# Interface edits in a nanobody against a Paenibacillus larvae toxin-like protein

The starting design is a nanobody modelled against the strands and adjoining loops of a toxin-like protein from Paenibacillus larvae. The target sequence may represent one domain of that protein.

Target: MGEKLGSLTIEKGQGPDSENVLSISEFGGICQEWIKVLPETNYKVELSVKQDADDGSEVTIASKNGKELGKLAIKEKESNGEFKTYTFHFHSGQNTEVGLYFVYLASSGTKHPMNVTNFKITRR

Starting nanobody: QVQLVESGGGLVQAGGSLRLSCAASGSSFTFNYMGWYRQAPGKERELVAAINPDDGTTYYADSVKGRFTISRDNAKNTVYLQMNSLKPEDTAVYYCAALSYQGIKTYWGQGTQVTVSS

This is the structural model for those sequences.
């Protein structure tokens, strides 16, 4: 069986503008808990993803109770291995903290990891 | 302890159908993803299909799109894989997998053999 958590590496300088890149290569993911937010506020989430497998991946913002507040689903593989910028939005509701979850539904031992860089959350 | 138990595998002729089931037990929380992976002899394990039980979002490998359907029964904590138009290249051990956001934990079943004869 694969690992209980996906493999995580930091690829220094490998992003579109030589940023560090978070690379996830197995079924699982990584999270950042907890990110402070203002209640009753709209936010924009922006990130760059490179993934050229036909596996699924998701980026999710959720409350402490696991309620999904916003999600980006990447269901199609990206041809030619280039980073692509994605955006989505969420409303914080009554929450003052949220979790950020990167989930990669890839096969164990995949040759085509999910690579993430340039992550931003901005108030709208 | 979380346990995932697969059933429904077996031998079937090409063009036939099978329905796999994966029942989850031993947890008081719902999973954020459940799904199926498969591994044929000498090959790497690959994603087949996954579902978010909460909102119904589904994912499929290109090789099975249009032939396989993943679904869920939340009351039974069970996911299903309906496999139609089976081909010999679908022969593999099929594993149920689940993921929880709490601590990004993954869970795997023991596997069920699917054999498709020509």
């Amino acid at each position: 069986m694969g690992e209980k958590l996906g493999s995580l590496t930091i690829e220094k300088g490998q992003g579109p503008d030589s940023e560090n890149v978070l690379s996830i290569s197995e079924f699982g993911g990584i999270c950042q808990e907890w990110i402070k937010v203002l209640p009753e506020t709209n936010y924009k989430v922006e990130l760059s993803v490179k993934q050229d497998a036909d596996d699924g991946s998701e980026v999710t913002i959720a409350s402490k109770n696991g309620k999904e507040l916003g999600k980006l689903a990447i269901k199609e593989k990206e041809s030619n291995g280039e980073f692509k910028t994605y955006t989505f939005h969420f409303h914080s509701g009554q929450n003052t903290e949220v979790g950020l979850y990167f989930v990669y539904l890839a096969s164990s031992g995949t040759k085509h990891p999910m690579n993430v860089t340039n992550f931003k959350i901005t108030r709208r | 302890q979380v346990q995932l138990v697969e059933s429904g595998g077996g031998l079937v002729q090409a063009g036939g159908s099978l329905r796999l089931s994966c029942a989850a037990s031993g947890s008081s929380f719902t999973f954020n993803y459940m799904g199926w992976y498969r591994q044929a002899p000498g090959k790497e394990r690959e994603l087949v299909a996954a579902i978010n039980p909460d909102d119904g979002t589904t994912y499929y490998a290109d090789s099975v799109k249009g032939r396989f359907t993943i679904s869920r029964d939340n009351a039974k904590n069970t996911v299903y894989l309906q496999m139609n138009s089976l081909k010999p290249e679908d022969t593999a051990v099929y594993y149920c997998a689940a993921l929880s956001y709490q601590g990004i934990k993954t869970y795997w079943g023991q596997g069920t053999q699917v054999t498709v004869s020509s």

Residues are numbered sequentially along each chain, not by an antibody scheme. Binder Tyr37, Ala97, Leu99, Thr106 and Trp108 surround target Phe27. Binder Tyr33 and Tyr59 each hydrogen-bond to target Glu58 and rest against target Leu105, while binder Tyr101 and Ile104 extend the CDR3 contact across the strands.

All structures are computed, and each effect on binding reflects a structure prediction model's assessment of the interface, not a measurement. Each mutant is compared with the parent sequence, the best design up to that point.

## Tyr101 to Thr and Lys105 to Trp

Changing Tyr101 to Thr and Lys105 to Trp in CDR3 reduces predicted binding. The tyrosine hydrogen-bonds to target Thr60 and lies against target Tyr101 and Val103, whereas the lysine only grazes target Leu5. The mutant cannot be placed reliably. Loss of the ring is a plausible cause, but the edits are not separated.

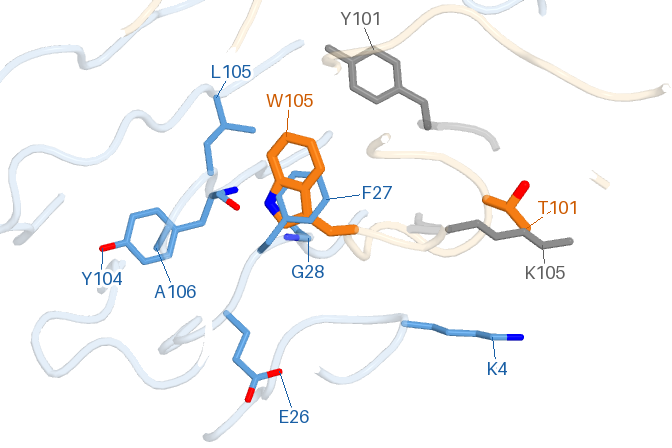
Tyr101 to Thr and Lys105 to Trp, overlaid on the parent pose near target Lys4, Phe27 and Leu105, with old side chains gray, new ones orange and target residues blue. The close-ups each come from a single predicted structure, whose polar contacts are dashed; the text counts only contacts that most of the models share.

## Tyr33 to Gln and Tyr59 to Leu

With Tyr33 to Gln in CDR1 and Tyr59 to Leu in CDR2, the nanobody is less likely to bind, by the model. Both tyrosines pair a hydrogen bond to target Glu58 with packing against target Leu105. The model finds no dependable pose, perhaps because neither replacement combines a ring with a polar tip.

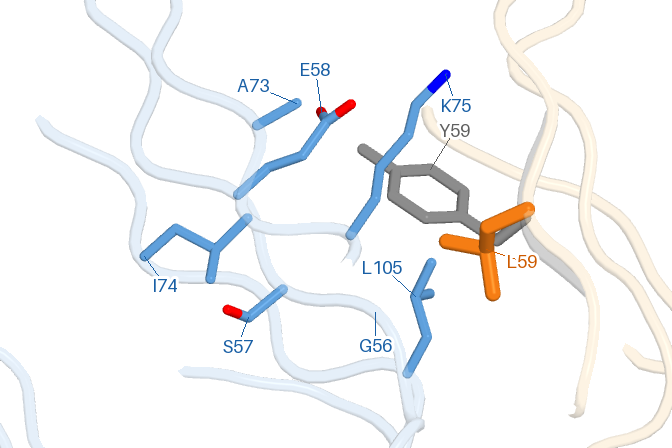
Tyr59 to Leu, overlaid on the parent pose near target Gly56, Glu58, Lys75 and Leu105.

## Thr58 to Glu and Ala97 to Glu

Predicted binding falls with Thr58 to Glu in CDR2 and Ala97 to Glu in CDR3. The threonine hardly reaches target Lys75, but the alanine sits against target Phe27, where a larger, charged side chain is probably costly to bury. The mutant's placement is uncertain, and either edit could contribute.

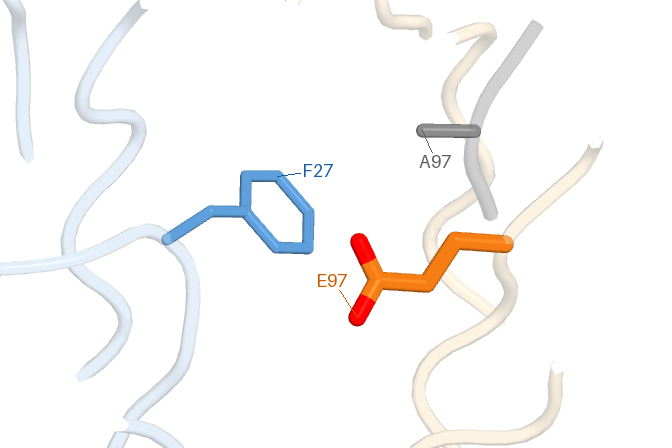
Ala97 to Glu beside target Phe27.

## Tyr101 to Asp

Binder Tyr101 to Asp, made alone, lowers predicted binding. A short carboxylate replaces the ring that covers target Thr60, Tyr101 and Val103, and no reliable pose emerges. Together with the threonine mutant, this suggests that small polar side chains suit this largely nonpolar patch poorly.

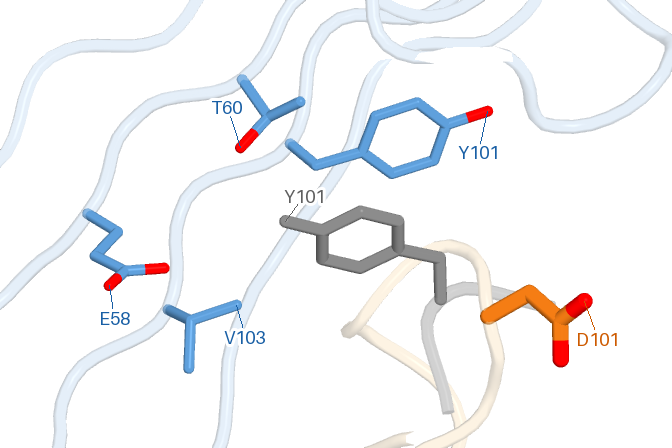
Binder Tyr101 to Asp among target Glu58, Thr60, Tyr101 and Val103.

## Tyr101 to Phe

Binder Tyr101 to Phe greatly improves predicted binding. The hydrogen bond to target Thr60 disappears, but the ring still covers target Thr60, Tyr101 and Val103 and now reaches Ala62. Elsewhere, binder Asn32 gains a hydrogen bond to the backbone of target Gly66, and binder Gln102 meets target Asn65. The site appears to favor an aromatic ring without a hydroxyl, which can be costly to remove from water. This mutant becomes the parent sequence.

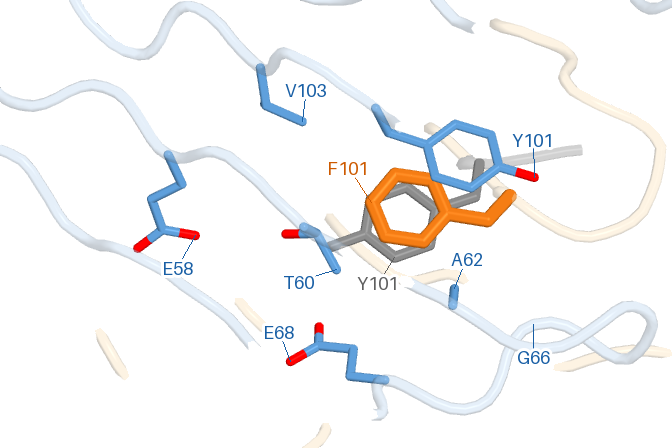
Binder Tyr101 to Phe among target Thr60, Ala62, Tyr101 and Val103.

## Tyr59 to Ile

Tyr59 to Ile in CDR2 makes the nanobody much less likely to bind, by the model. Isoleucine keeps the contact with target Leu105 but loses both the packing and the hydrogen bond at target Glu58. Hydrophobic contact alone seems insufficient here.

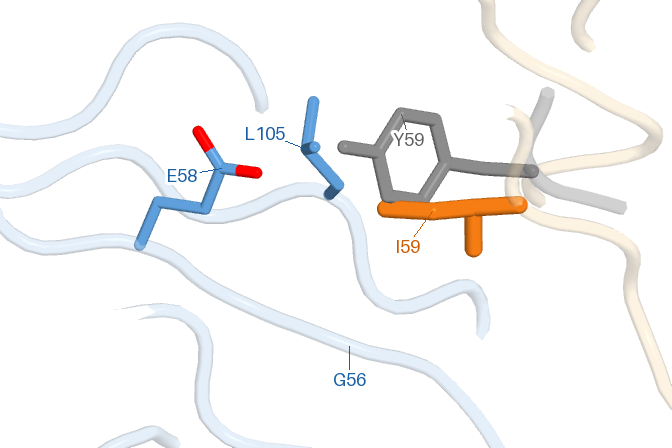
Tyr59 to Ile near target Gly56, Glu58 and Leu105.

## Ile104 to Gln

Predicted binding is reduced by Ile104 to Gln in CDR3. In this parent sequence, the isoleucine lies against target Leu5 and Glu33, while the glutamine only brushes Glu33. In this setting, the edit appears to give up nonpolar packing without gaining a hydrogen bond in return.

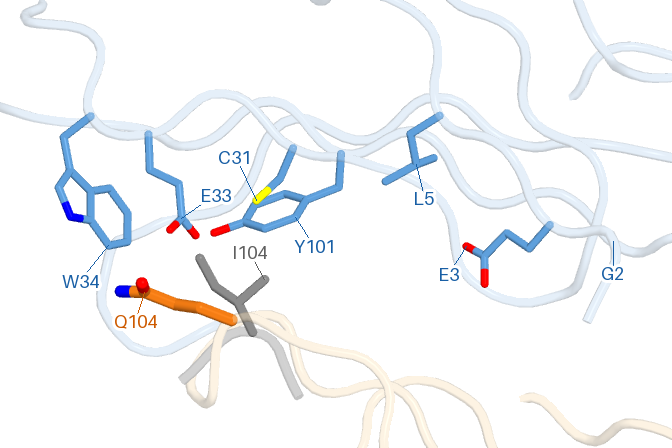
Ile104 to Gln near target Leu5, Cys31 and Glu33.

## Thr30 to Arg and Gln102 to Glu

Combining Thr30 to Arg in CDR1 with Gln102 to Glu in CDR3 sharply reduces predicted binding. The threonine has no consistent target contact, and the glutamine rests on target Asn65. The model cannot position the mutant with confidence. Both edits introduce charge, but these sparse contacts do not explain so large a loss.

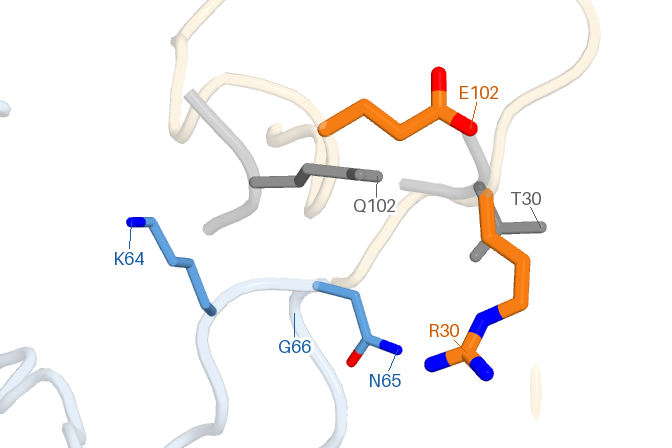
Gln102 to Glu and Thr30 to Arg, overlaid on the parent pose near target Lys64, Asn65 and Gly66.

## Tyr33 to Phe and Thr106 to Arg

The mutant carrying Tyr33 to Phe in CDR1 and Thr106 to Arg in CDR3 is more likely to bind, by the model. Where threonine simply touches target Phe27, arginine also forms salt bridges with target Glu3 and Glu26, hydrogen-bonds to the Phe27 backbone and pairs its own backbone with that of Glu3. Binder Phe33 loses the hydrogen bond to target Glu58 but still packs against that residue, Val103 and Leu105.

The pose shifts, and binder Tyr37 gains hydrogen bonds to the backbone of target Leu105 and Ala106. Charge pairing plausibly drives the gain, although neither edit is tested alone. Both are carried forward.

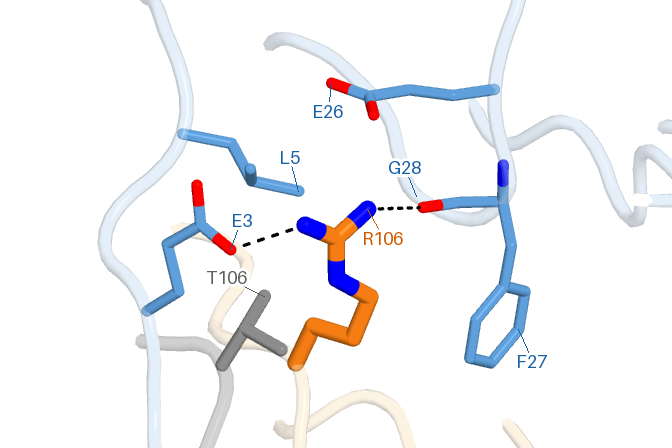
Thr106 to Arg among target Glu3, Leu5, Glu26 and Phe27.

## Leu99 to Trp and Lys105 to Thr

Predicted binding drops steeply with Leu99 to Trp and Lys105 to Thr in CDR3. The leucine fits against target Phe27, Gly28 and Val103, and the lysine now runs along target Gly2 and Glu3. No trustworthy pose is found. Tryptophan may be too bulky for this central site, though losing the long lysine could also matter.

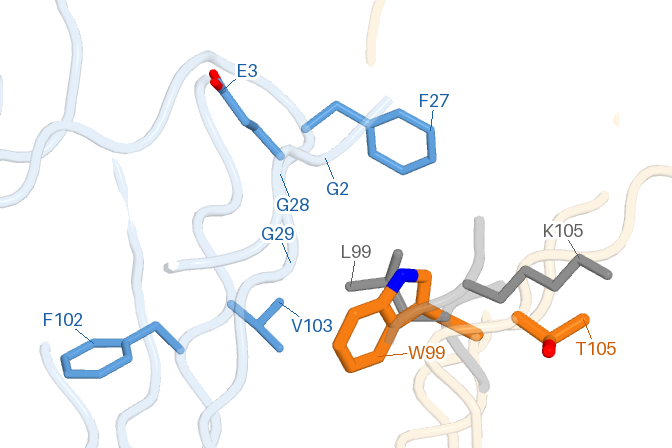
Leu99 to Trp and Lys105 to Thr near target Gly2, Glu3, Phe27 and Val103.

## Arg106 to Ile and Tyr107 to Arg

Arg106 to Ile with Tyr107 to Arg in CDR3 lowers predicted binding. Isoleucine still touches target Phe27 but loses the salt bridges to target Glu3 and Glu26. The new arginine finds no stable partner, whereas the tyrosine lies on target Met1 and Gly2. Positive charge apparently helps only where it can reach the acidic residues.

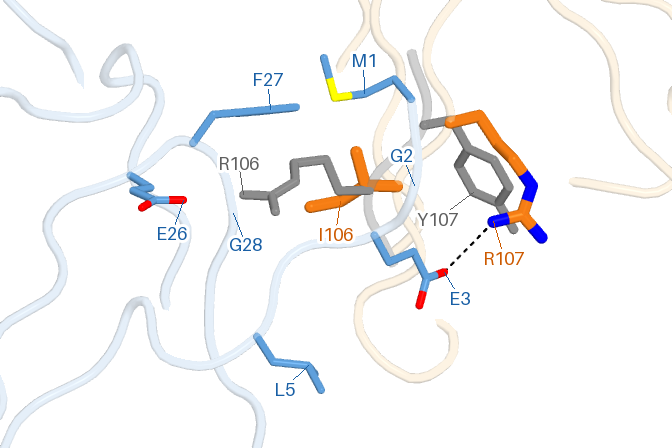
Arg106 to Ile and Tyr107 to Arg near target Met1, Gly2, Glu3, Glu26 and Phe27.

## Tyr59 to Phe

By the model, Tyr59 to Phe in CDR2 leaves the nanobody far less likely to bind. The ring stays against target Gly56, Lys75 and Leu105, but the hydrogen bond and packing with target Glu58 are lost. Because only the hydroxyl is removed, that bond is probably important. The same substitution helps at binder position 101, so a hydroxyl's value seems to depend on its partner, here a charged carboxylate.

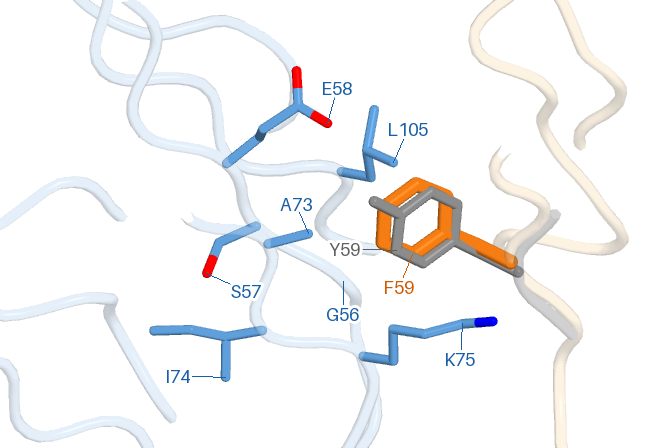
Tyr59 to Phe near target Gly56, Glu58, Lys75 and Leu105.

## Ile104 to Gln and Lys105 to Arg

Together, Ile104 to Gln and Lys105 to Arg in CDR3 improve predicted binding. Glutamine keeps the isoleucine's backbone hydrogen bond with target Leu5 and its contact with Cys31, and adds hydrogen bonds to target Lys4 and Glu33. Arginine adds a hydrogen bond to the backbone of target Gly2, despite lying near the positive Lys4.

Ile104 to Gln alone is unfavorable in the earlier parent sequence. The difference may come from the neighboring arginine or from the shifted pose that accompanies binder Phe33 and Arg106. Both new edits join the parent sequence.

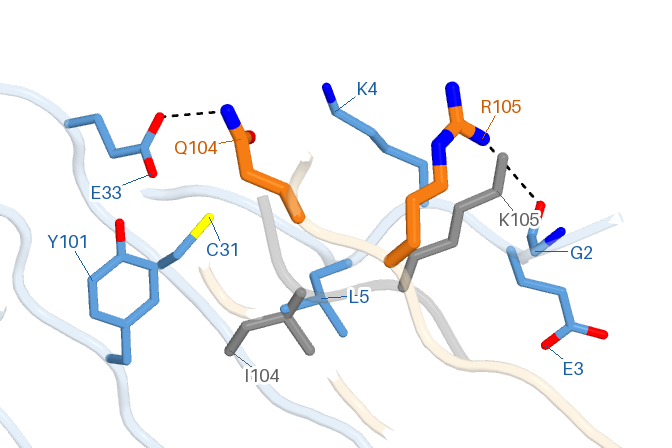
Ile104 to Gln and Lys105 to Arg near target Gly2, Lys4, Leu5 and Glu33.

## Thr57 to Ser and Tyr59 to His

Thr57 to Ser with Tyr59 to His in CDR2 makes binding less likely, by the model. Serine loses the threonine's hydrogen bond to target Lys71 and its contact with Lys75. Histidine still touches target Leu105 but hydrogen-bonds to the backbone of target Gly56 instead of to Glu58. Either loss could account for the result.

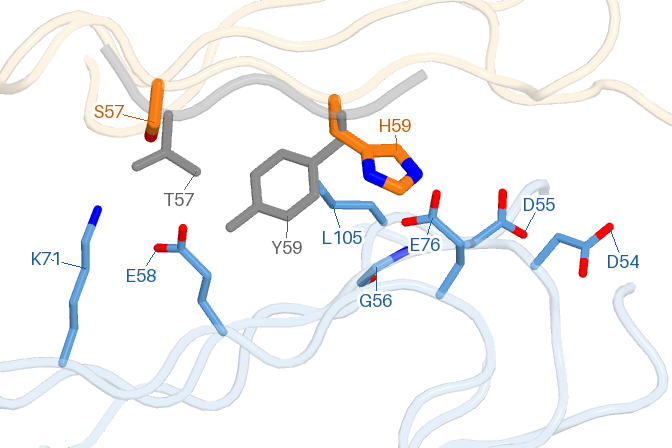
Tyr59 to His and Thr57 to Ser near target Gly56, Glu58, Lys71 and Leu105.

## Ala50 to Val and Ser100 to Lys

Predicted binding declines with Ala50 to Val in CDR2 and Ser100 to Lys in CDR3. Valine touches target Leu105 as alanine does, and the lysine has no lasting contact where serine skims target Leu5. Framework residues Tyr37, Glu44 and Arg45 lose hydrogen bonds to target Ala106 and Ser108. The larger valine may nudge that loop, but the local contacts do not establish a cause.

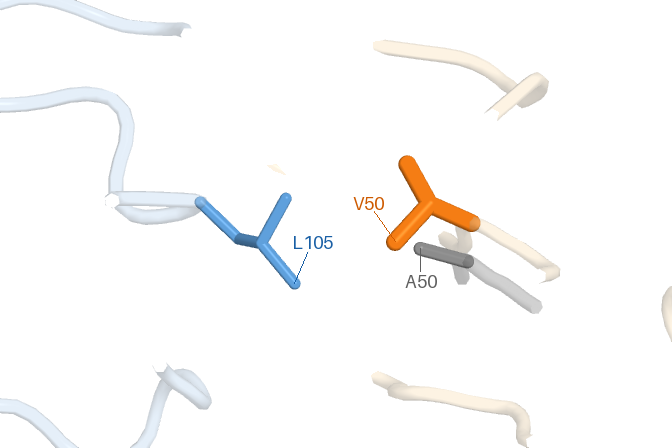
Ala50 to Val beside target Leu105.

## The resulting design and what the target favors

The best design carries Tyr33 to Phe, Tyr101 to Phe, Ile104 to Gln, Lys105 to Arg and Thr106 to Arg. Its interface is confidently modelled, and its predicted binding is greatly improved over the start.

Final nanobody: QVQLVESGGGLVQAGGSLRLSCAASGSSFTFNFMGWYRQAPGKERELVAAINPDDGTTYYADSVKGRFTISRDNAKNTVYLQMNSLKPEDTAVYYCAALSFQGQRRYWGQGTQVTVSS

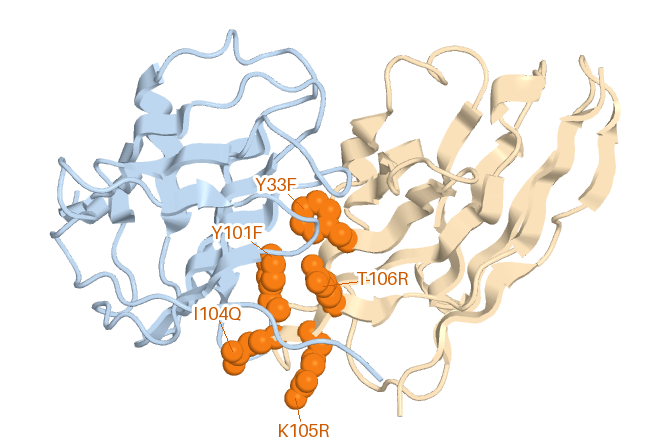
The final complex, with the target pale blue, the binder pale orange and side chains that differ from the start as orange spheres.

The predictions favor a closely fitted nonpolar center over target Phe27, Val103 and Leu105, supplied by binder Phe33, Tyr37, Ala50, Ala97, Leu99 and Trp108. Beside it, the clearest preferences are phenylalanine at binder position 101, over target Thr60 and Ala62, and tyrosine at binder position 59, whose hydroxyl reaches target Glu58.

At the edges they favor matched polar groups: binder Arg106 for target Glu3 and Glu26, binder Gln104 together with Arg105 along the target's N-terminus, and binder Thr57 for target Lys71. These preferences rest on paired edits and are less certain individually.

The predictions argue against small polar residues at binder position 101 and against every tested replacement of Tyr59. More tentatively, they disfavor added bulk at binder positions 50 and 99, a carboxylate facing target Phe27, and new charges that have no partner within reach.